# Mutating a minibinder against a bacterial response regulator

The target was a response regulator transcription factor from Actinomycetes, possibly just one domain of the full protein.

Target sequence: MSGGPMRVAIVSPQEVLVRGLTAMLAQHPGRSTVTDVGQAQVVLYDALGVHDGNGTDLTRLVRPNGPVVVAISRDLRPDLRARALALGATSWVSMSVRAGELVDAVEAAVEGRDLPGRVDRLGSDVSLTPREVEVLSLIAQGCSNLEVADRLYLSINSVKTYIRSAYAKIGATSRSRAVAWCLQNGFAPPAD

Starting minibinder, 64 residues: MIKIKFDKDQIDIGYNRLERYKRLKRKAKSGKYSEDMQYTLKAAVWILENDYIPQIKKLLKELE

Modelled complex:
Amino acid sequence: MSGGPMRVAIVSPQEVLVRGLTAMLAQHPGRSTVTDVGQAQVVLYDALGVHDGNGTDLTRLVRPNGPVVVAISRDLRPDLRARALALGATSWVSMSVRAGELVDAVEAAVEGRDLPGRVDRLGSDVSLTPREVEVLSLIAQGCSNLEVADRLYLSINSVKTYIRSAYAKIGATSRSRAVAWCLQNGFAPPAD
Amino acid sequence: MIKIKFDKDQIDIGYNRLERYKRLKRKAKSGKYSEDMQYTLKAAVWILENDYIPQIKKLLKELE
């Protein structure tokens, strides 16, 4: 790494995310430092912003000599990710990444390489399968077991089996504990 | 002939969106990415084709 730490700005309407990303980048002070947008080589842009403000702030960031823009989003909001890419983000990173992965993504973006991305699947840190992630996501959105079965084209018994397995993997002893875990770990709350 | 003074930033934005569209469309057709990323790329291409490319074509036509 030539030169000093990469200058990273965070653009998000969510103060918790700004503070969390700042703390994560601070775990690697020789590689990254948080700065204002005007000084930044890379901007971590909260993709929620394309929903709240029609992405006007993202469009202003994207210019020929401006910073590289990396969208950050929950894994279950591909709609926001797609809109951010359309508006000029060059790549994306999951809100579920750990600090090392976040800094790796920032370095890759500055260097002009495609991001390796975090693991494509939410929940890989606790060994959740893709089907288990889909089931937990619908539960976090407020779906009943029957609604999950209907939406995923599964039998109710299969849904109960996935729920049992997923709860064991995340350490949840109740539905409300599972929803709390989901909200803490980057699963989307009910949309709309 | 219409003598309209276009803002340089508006022209640069237009060309940047066209280059982004070409890049994303190529990536979306490549098949190299995960299923979630391929879906996201196709959705981004759709947004550009429906919301932004017509505006860009209108701008470029006015520059001729």

The site centred on a helical stretch of the target containing R81, A82, R83, A86 and L87, flanked by W92 on a strand and D114 in a loop. The binder's second helix lay along this stretch, while its first helix and connecting loop reached the target's A86, G88 and D114.

All structures and binding outcomes here were computed, not measured. Each variant was built on, and compared with, the baseline, meaning the best design so far. Mutations always refer to the binder.

## 1. S34G and L48D

Loop residue S34 grazed the target's D120, and L48, in the second helix, rested on its A86. Mutating both gave a poorer predicted binder with no reliable pose. A charge beside alanine's methyl group may be costly, but glycine could also have loosened the loop.

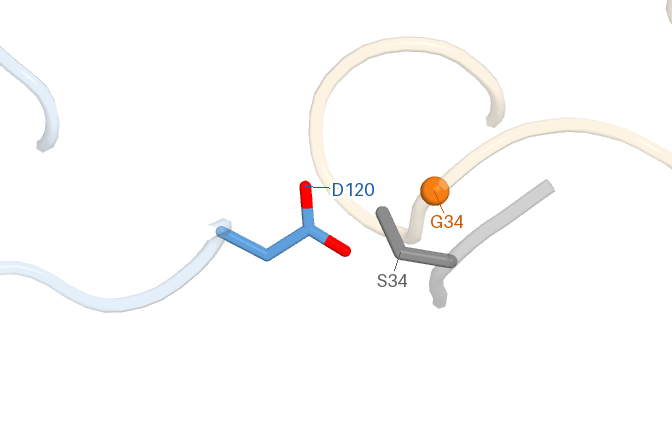
S34G near the target's D120, overlaid on the baseline pose, with the old side chain gray, the new one orange and target residues blue. Dashes in these pictures mark polar contacts in a single prediction; a bond that most other predictions lack is treated as absent in the text.

## 2. A44F

A44, in the second helix, sat against the target's A82 and A86. Phenylalanine here made a poorer predicted binder. Its placement was uncertain, but the ring probably needed more room than these closely packed helices allowed.

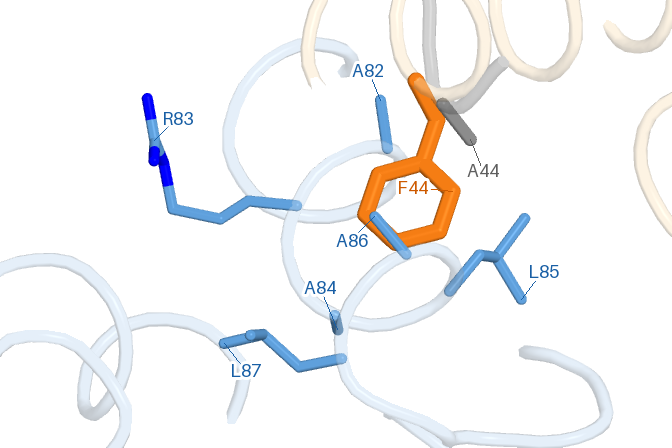
A44F overlaid on the baseline pose, beside target residues A82 through L87.

## 3. T40I

One turn earlier, T40 touched the target's R81 and A82. Isoleucine left predicted binding essentially unchanged. It kept those neighbours and added the hydrophobic L85 and W92, yet the extra packing brought no clear benefit.

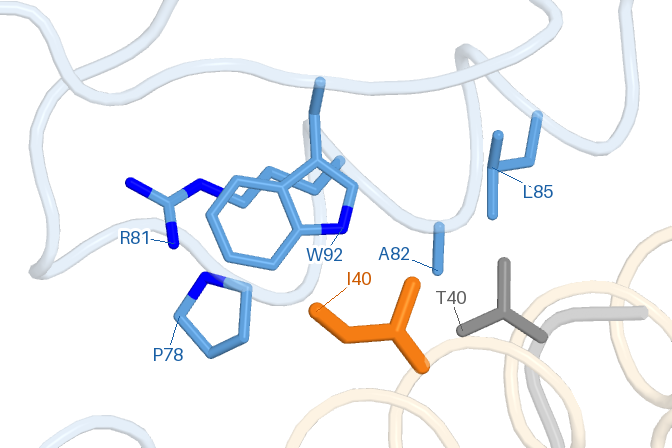
T40I with target residues R81, A82, L85 and W92.

## 4. L48R

Arginine replaced the leucine that lay on the target's A86. The result was a poorer predicted binder, and its pose could not be trusted. A long, charged side chain plausibly suits this nonpolar contact less well than leucine.

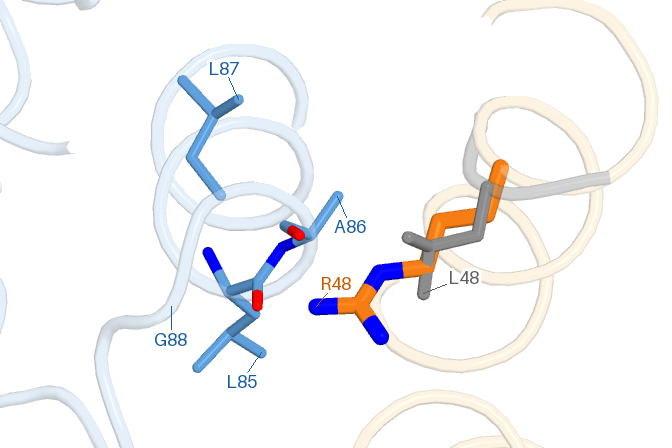
L48R overlaid on the baseline pose, near the target's L85, A86, L87 and G88.

## 5. A44T

The alanine facing the target's A82 and A86 became threonine, a small, branched residue. This was neither a better nor a poorer predicted binder. With no dependable pose, how threonine might fit remained unclear.

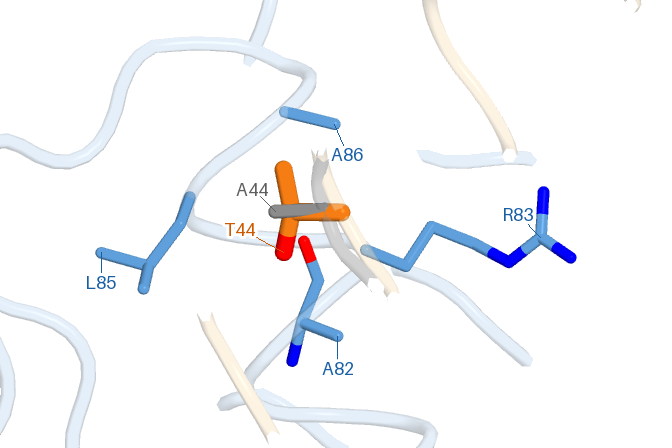
A44T overlaid on the baseline pose, with the target's A82, R83, L85 and A86.

## 6. R17F

R17, in the first helix, only brushed the target's T59. With phenylalanine, the design was a much better predicted binder and became the baseline.

The ring packed on T59 and L87, probably covering nonpolar surface that suited arginine's charged tip poorly. The pose also shifted, bringing binder residues I2, T40 and A44 against the target's N54, W92 and L85, respectively.

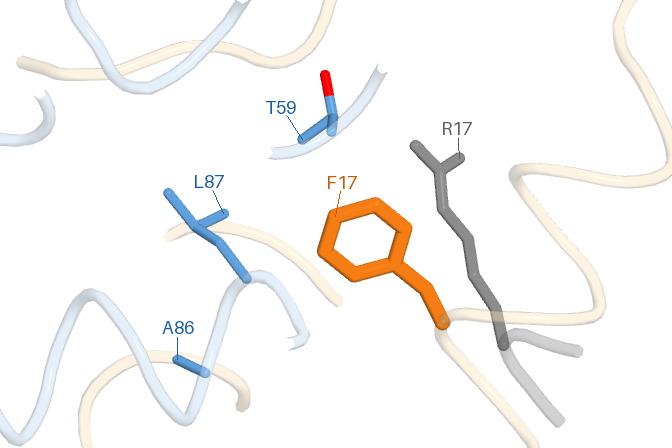
R17F beside the target's T59, A86 and L87.

## 7. A44S and L48Q

A44 now touched the target's A82, L85 and A86, while L48 still lay on A86. The polar pair made a poorer predicted binder.

S44 and Q48 hydrogen-bonded to the backbone of A82 and A86, respectively. However, the pose moved, the binder's F17 left L87, and its R20 lost a hydrogen bond to the A86 backbone. The new bonds apparently did not cover those losses.

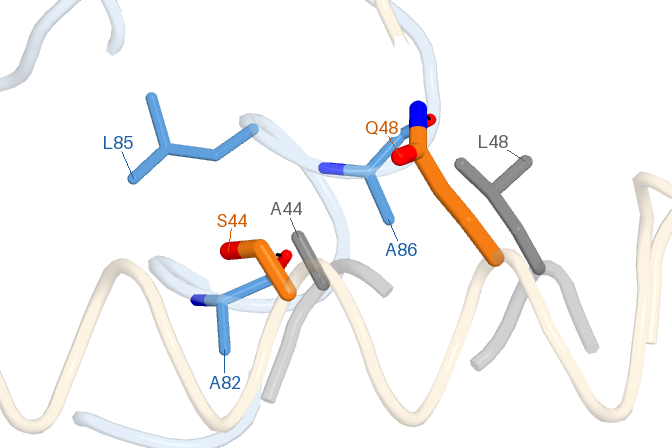
A44S and L48Q facing the target's A82, L85 and A86.

## 8. A44F and Y52E

A44 lay against the target's A82, L85 and A86, and Y52, further along the second helix, against L87. This combination was a far poorer predicted binder, lacking a credible pose. Crowding at 44 fits the earlier A44F result, though a charge near L87 may have contributed.

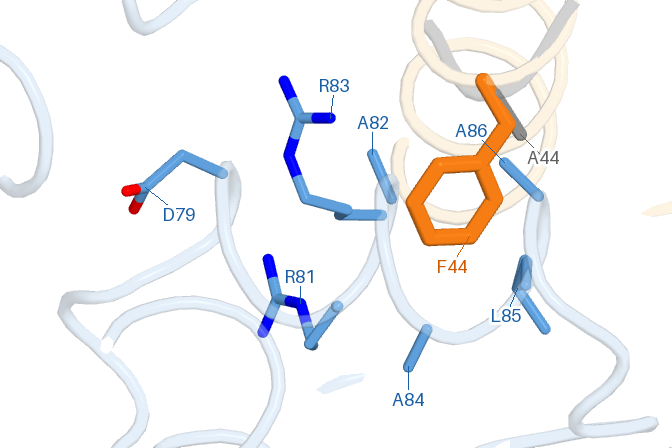
A44F overlaid on the baseline pose, among target residues including A82, L85 and A86.

## 9. I2S

I2, near the binder's N-terminus, touched the target's N54. With serine, predicted binding stayed about level. S2 found no lasting partner, suggesting that this peripheral contact was dispensable.

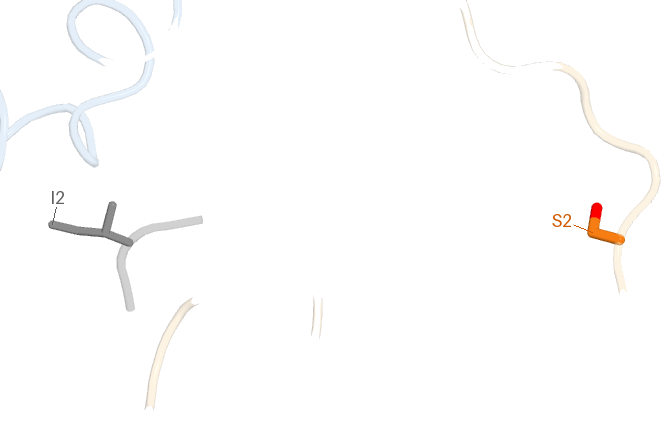
I2S with the old binder overlaid on the new pose and no target residue close enough to draw.

## 10. L24E

L24, in the first helix, lightly contacted the target's L85 and A86. Glutamate produced a poorer predicted binder. E24 made no steady contact, the binder's R20 lost its hydrogen bond to A86, and A44 parted from A82. Leucine may have supported the neighbouring interface despite its light touch.

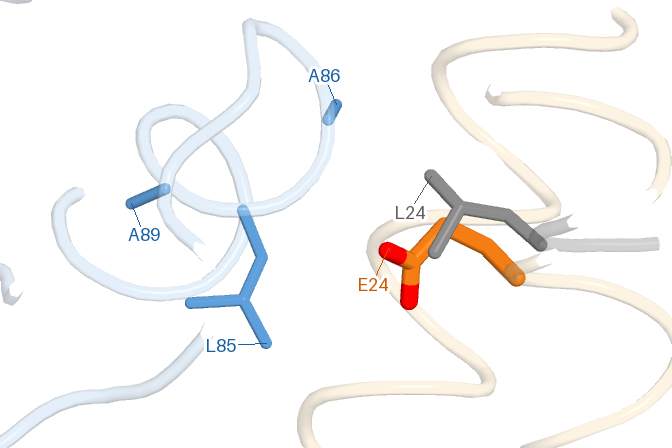
L24E near the target's L85, A86 and A89.

## 11. A44S

Serine alone replaced the alanine nestled against the target's A82, L85 and A86. It made a much poorer predicted binder.

S44 hydrogen-bonded to the A82 backbone but packed only on A86. Burying a hydroxyl may have cost more than the bond returned; threonine, tolerated on the earlier baseline, has a methyl group that might compensate. The contacts did not explain why the drop was milder alongside L48Q.

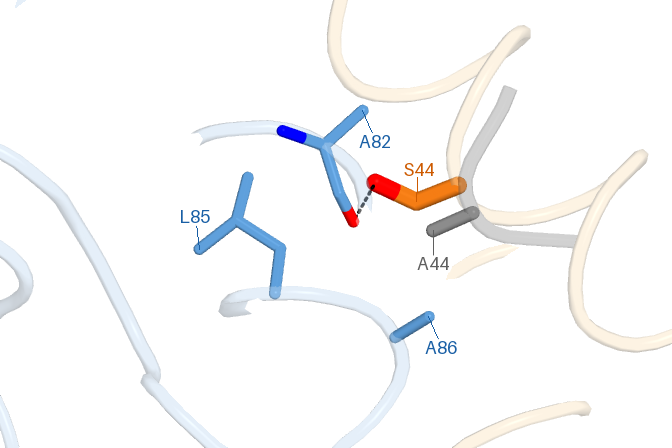
A44S with the target's A82, L85 and A86.

## 12. D36N and A44L

D36, early in the second helix, formed a salt bridge with the target's R118 and sat near the like-charged E134; A44 faced A82, L85 and A86. The variant was a far poorer predicted binder, with no convincing pose. Removing the charge, crowding position 44, or both could have been responsible.

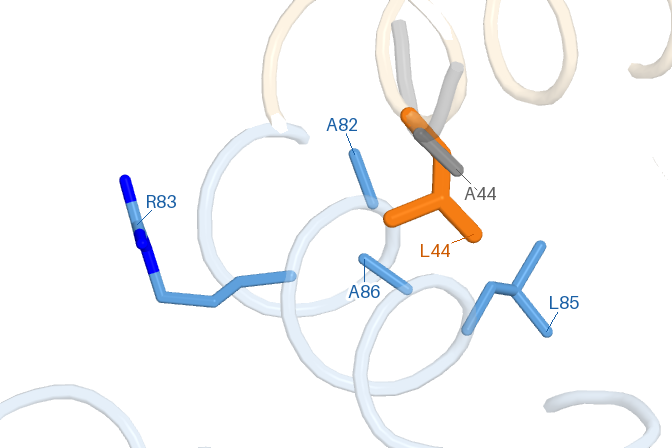
A44L overlaid on the baseline pose, beside the target's A82, R83, L85 and A86.

## 13. I2L and R20K

I2 touched the target's N54. R20, in the first helix, hydrogen-bonded to the A86 backbone and packed on L87 and G88. These conservative swaps gave a much poorer predicted binder.

L2 kept N54, but K20 traded arginine's contacts for V62. Since position 2 had tolerated serine, R20K was the likelier cause: lysine keeps the charge but lacks arginine's broad hydrogen-bonding head.

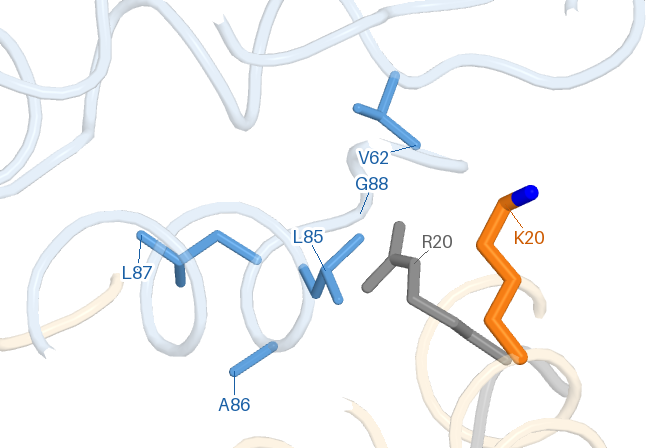
R20K with the target's V62, A86, L87 and G88.

## 14. M37V and A43M

In the second helix, M37 packed on the target's W92, while A43 skimmed A82 and Y153. Together the mutations made a better predicted binder, and both entered the baseline.

V37 touched W92, L115 and P116, and M43 lay across D79 and A82. The pose shifted, giving up contacts with the target's R131 and Y153, while the binder's K32 and S34 formed backbone-to-backbone hydrogen bonds with R118 and P116, respectively. Compact valine may have let the loops meet while methionine filled spare room, but neither was tested alone.

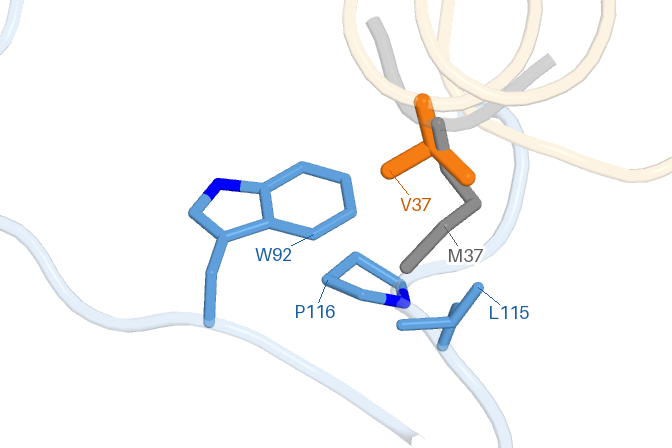
M37V against the target's W92, L115 and P116.

## 15. Y52I

Y52 now hydrogen-bonded to the target's R83 as well as packing on L87. Isoleucine yielded a poorer predicted binder. It touched A86 and L87 but could not bond to R83, and the binder's R20 lost its hold on A86 and L87. Hydrophobic packing alone seemed insufficient here.

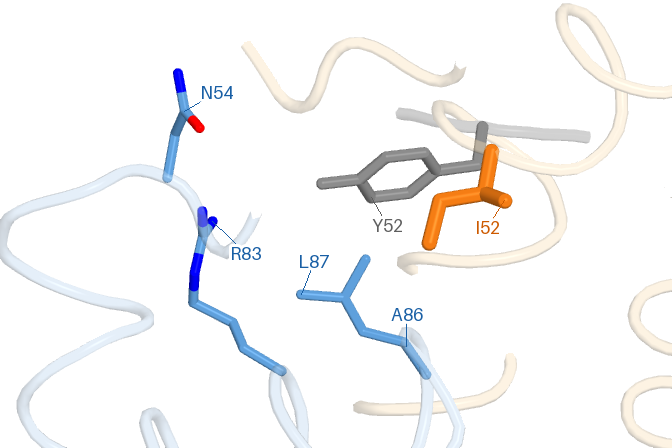
Y52I among the target's N54, R83, A86 and L87.

## 16. Q10F and Y52I

Q10, in the first helix, had no regular target partner, whereas Y52 engaged the target's R83 and L87. Changing both made a far poorer predicted binder.

F10 found no partner either, and I52 again touched A86 and L87. The pose shifted, breaking the binder's R20 hydrogen bond to A86 and its D51 salt bridge to R83. Q10F apparently deepened the loss indirectly.

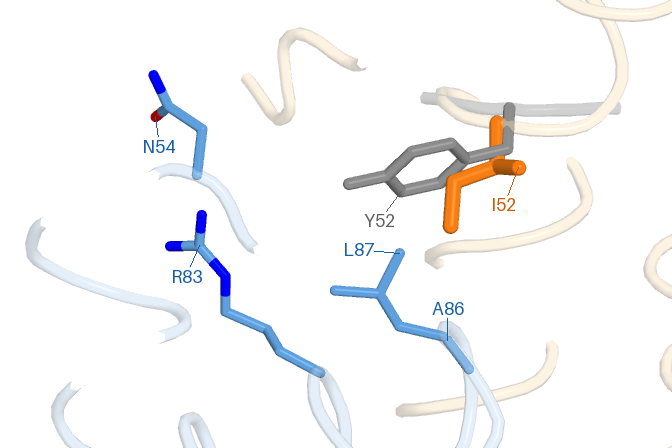
Y52I with the target's N54, R83, A86 and L87.

## 17. L48F

Phenylalanine replaced the leucine resting on the target's A86. This was a much poorer predicted binder. F48 still touched A86, but the binder's R20 and I47 stopped packing there, and F17 left T59. The ring probably displaced its neighbours, suggesting that shape mattered alongside hydrophobicity.

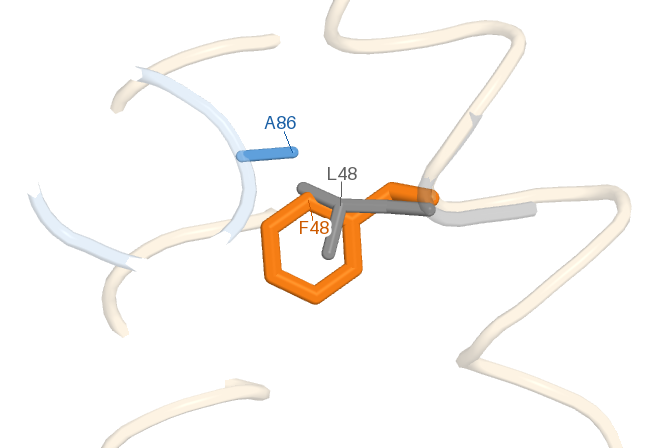
L48F beside the target's A86.

## What this target wants from a binder

The best design was variant 14, carrying R17F, M37V and A43M. It was a far better predicted binder than the start, with a confidently modelled interface.

Final sequence: MIKIKFDKDQIDIGYNFLERYKRLKRKAKSGKYSEDVQYTLKMAVWILENDYIPQIKKLLKELE

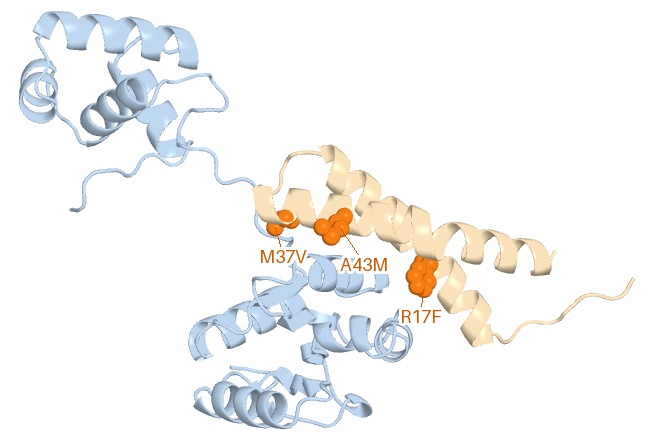
The final complex, with the target pale blue, the binder pale orange and side chains that differ from the start as orange spheres.

The predictions favor a snug, nonpolar fit over the target's A82 and A86, supplied by the binder's A44, I47 and L48. Position 44 should stay small, preferably alanine, and leucine beat every alternative tried at 48. Nearby, they favor phenylalanine at 17 to cover the target's T59 and L87, and the pairing of V37, by W92, with M43, by D79. Position 40 accepted threonine or isoleucine.

Polar contacts framed this core. The predictions favor arginine at 20 for the target's A86 backbone and tyrosine at 52 for R83 and L87. The binder's D51 also paired with R83, and K27, K32 and Y33 engaged D114, although those four were never mutated.

The predictions argue against bulk or serine at 44, charge at 24 or 48, an aromatic ring at 48, and mutations that pull R20 away from the target's A86.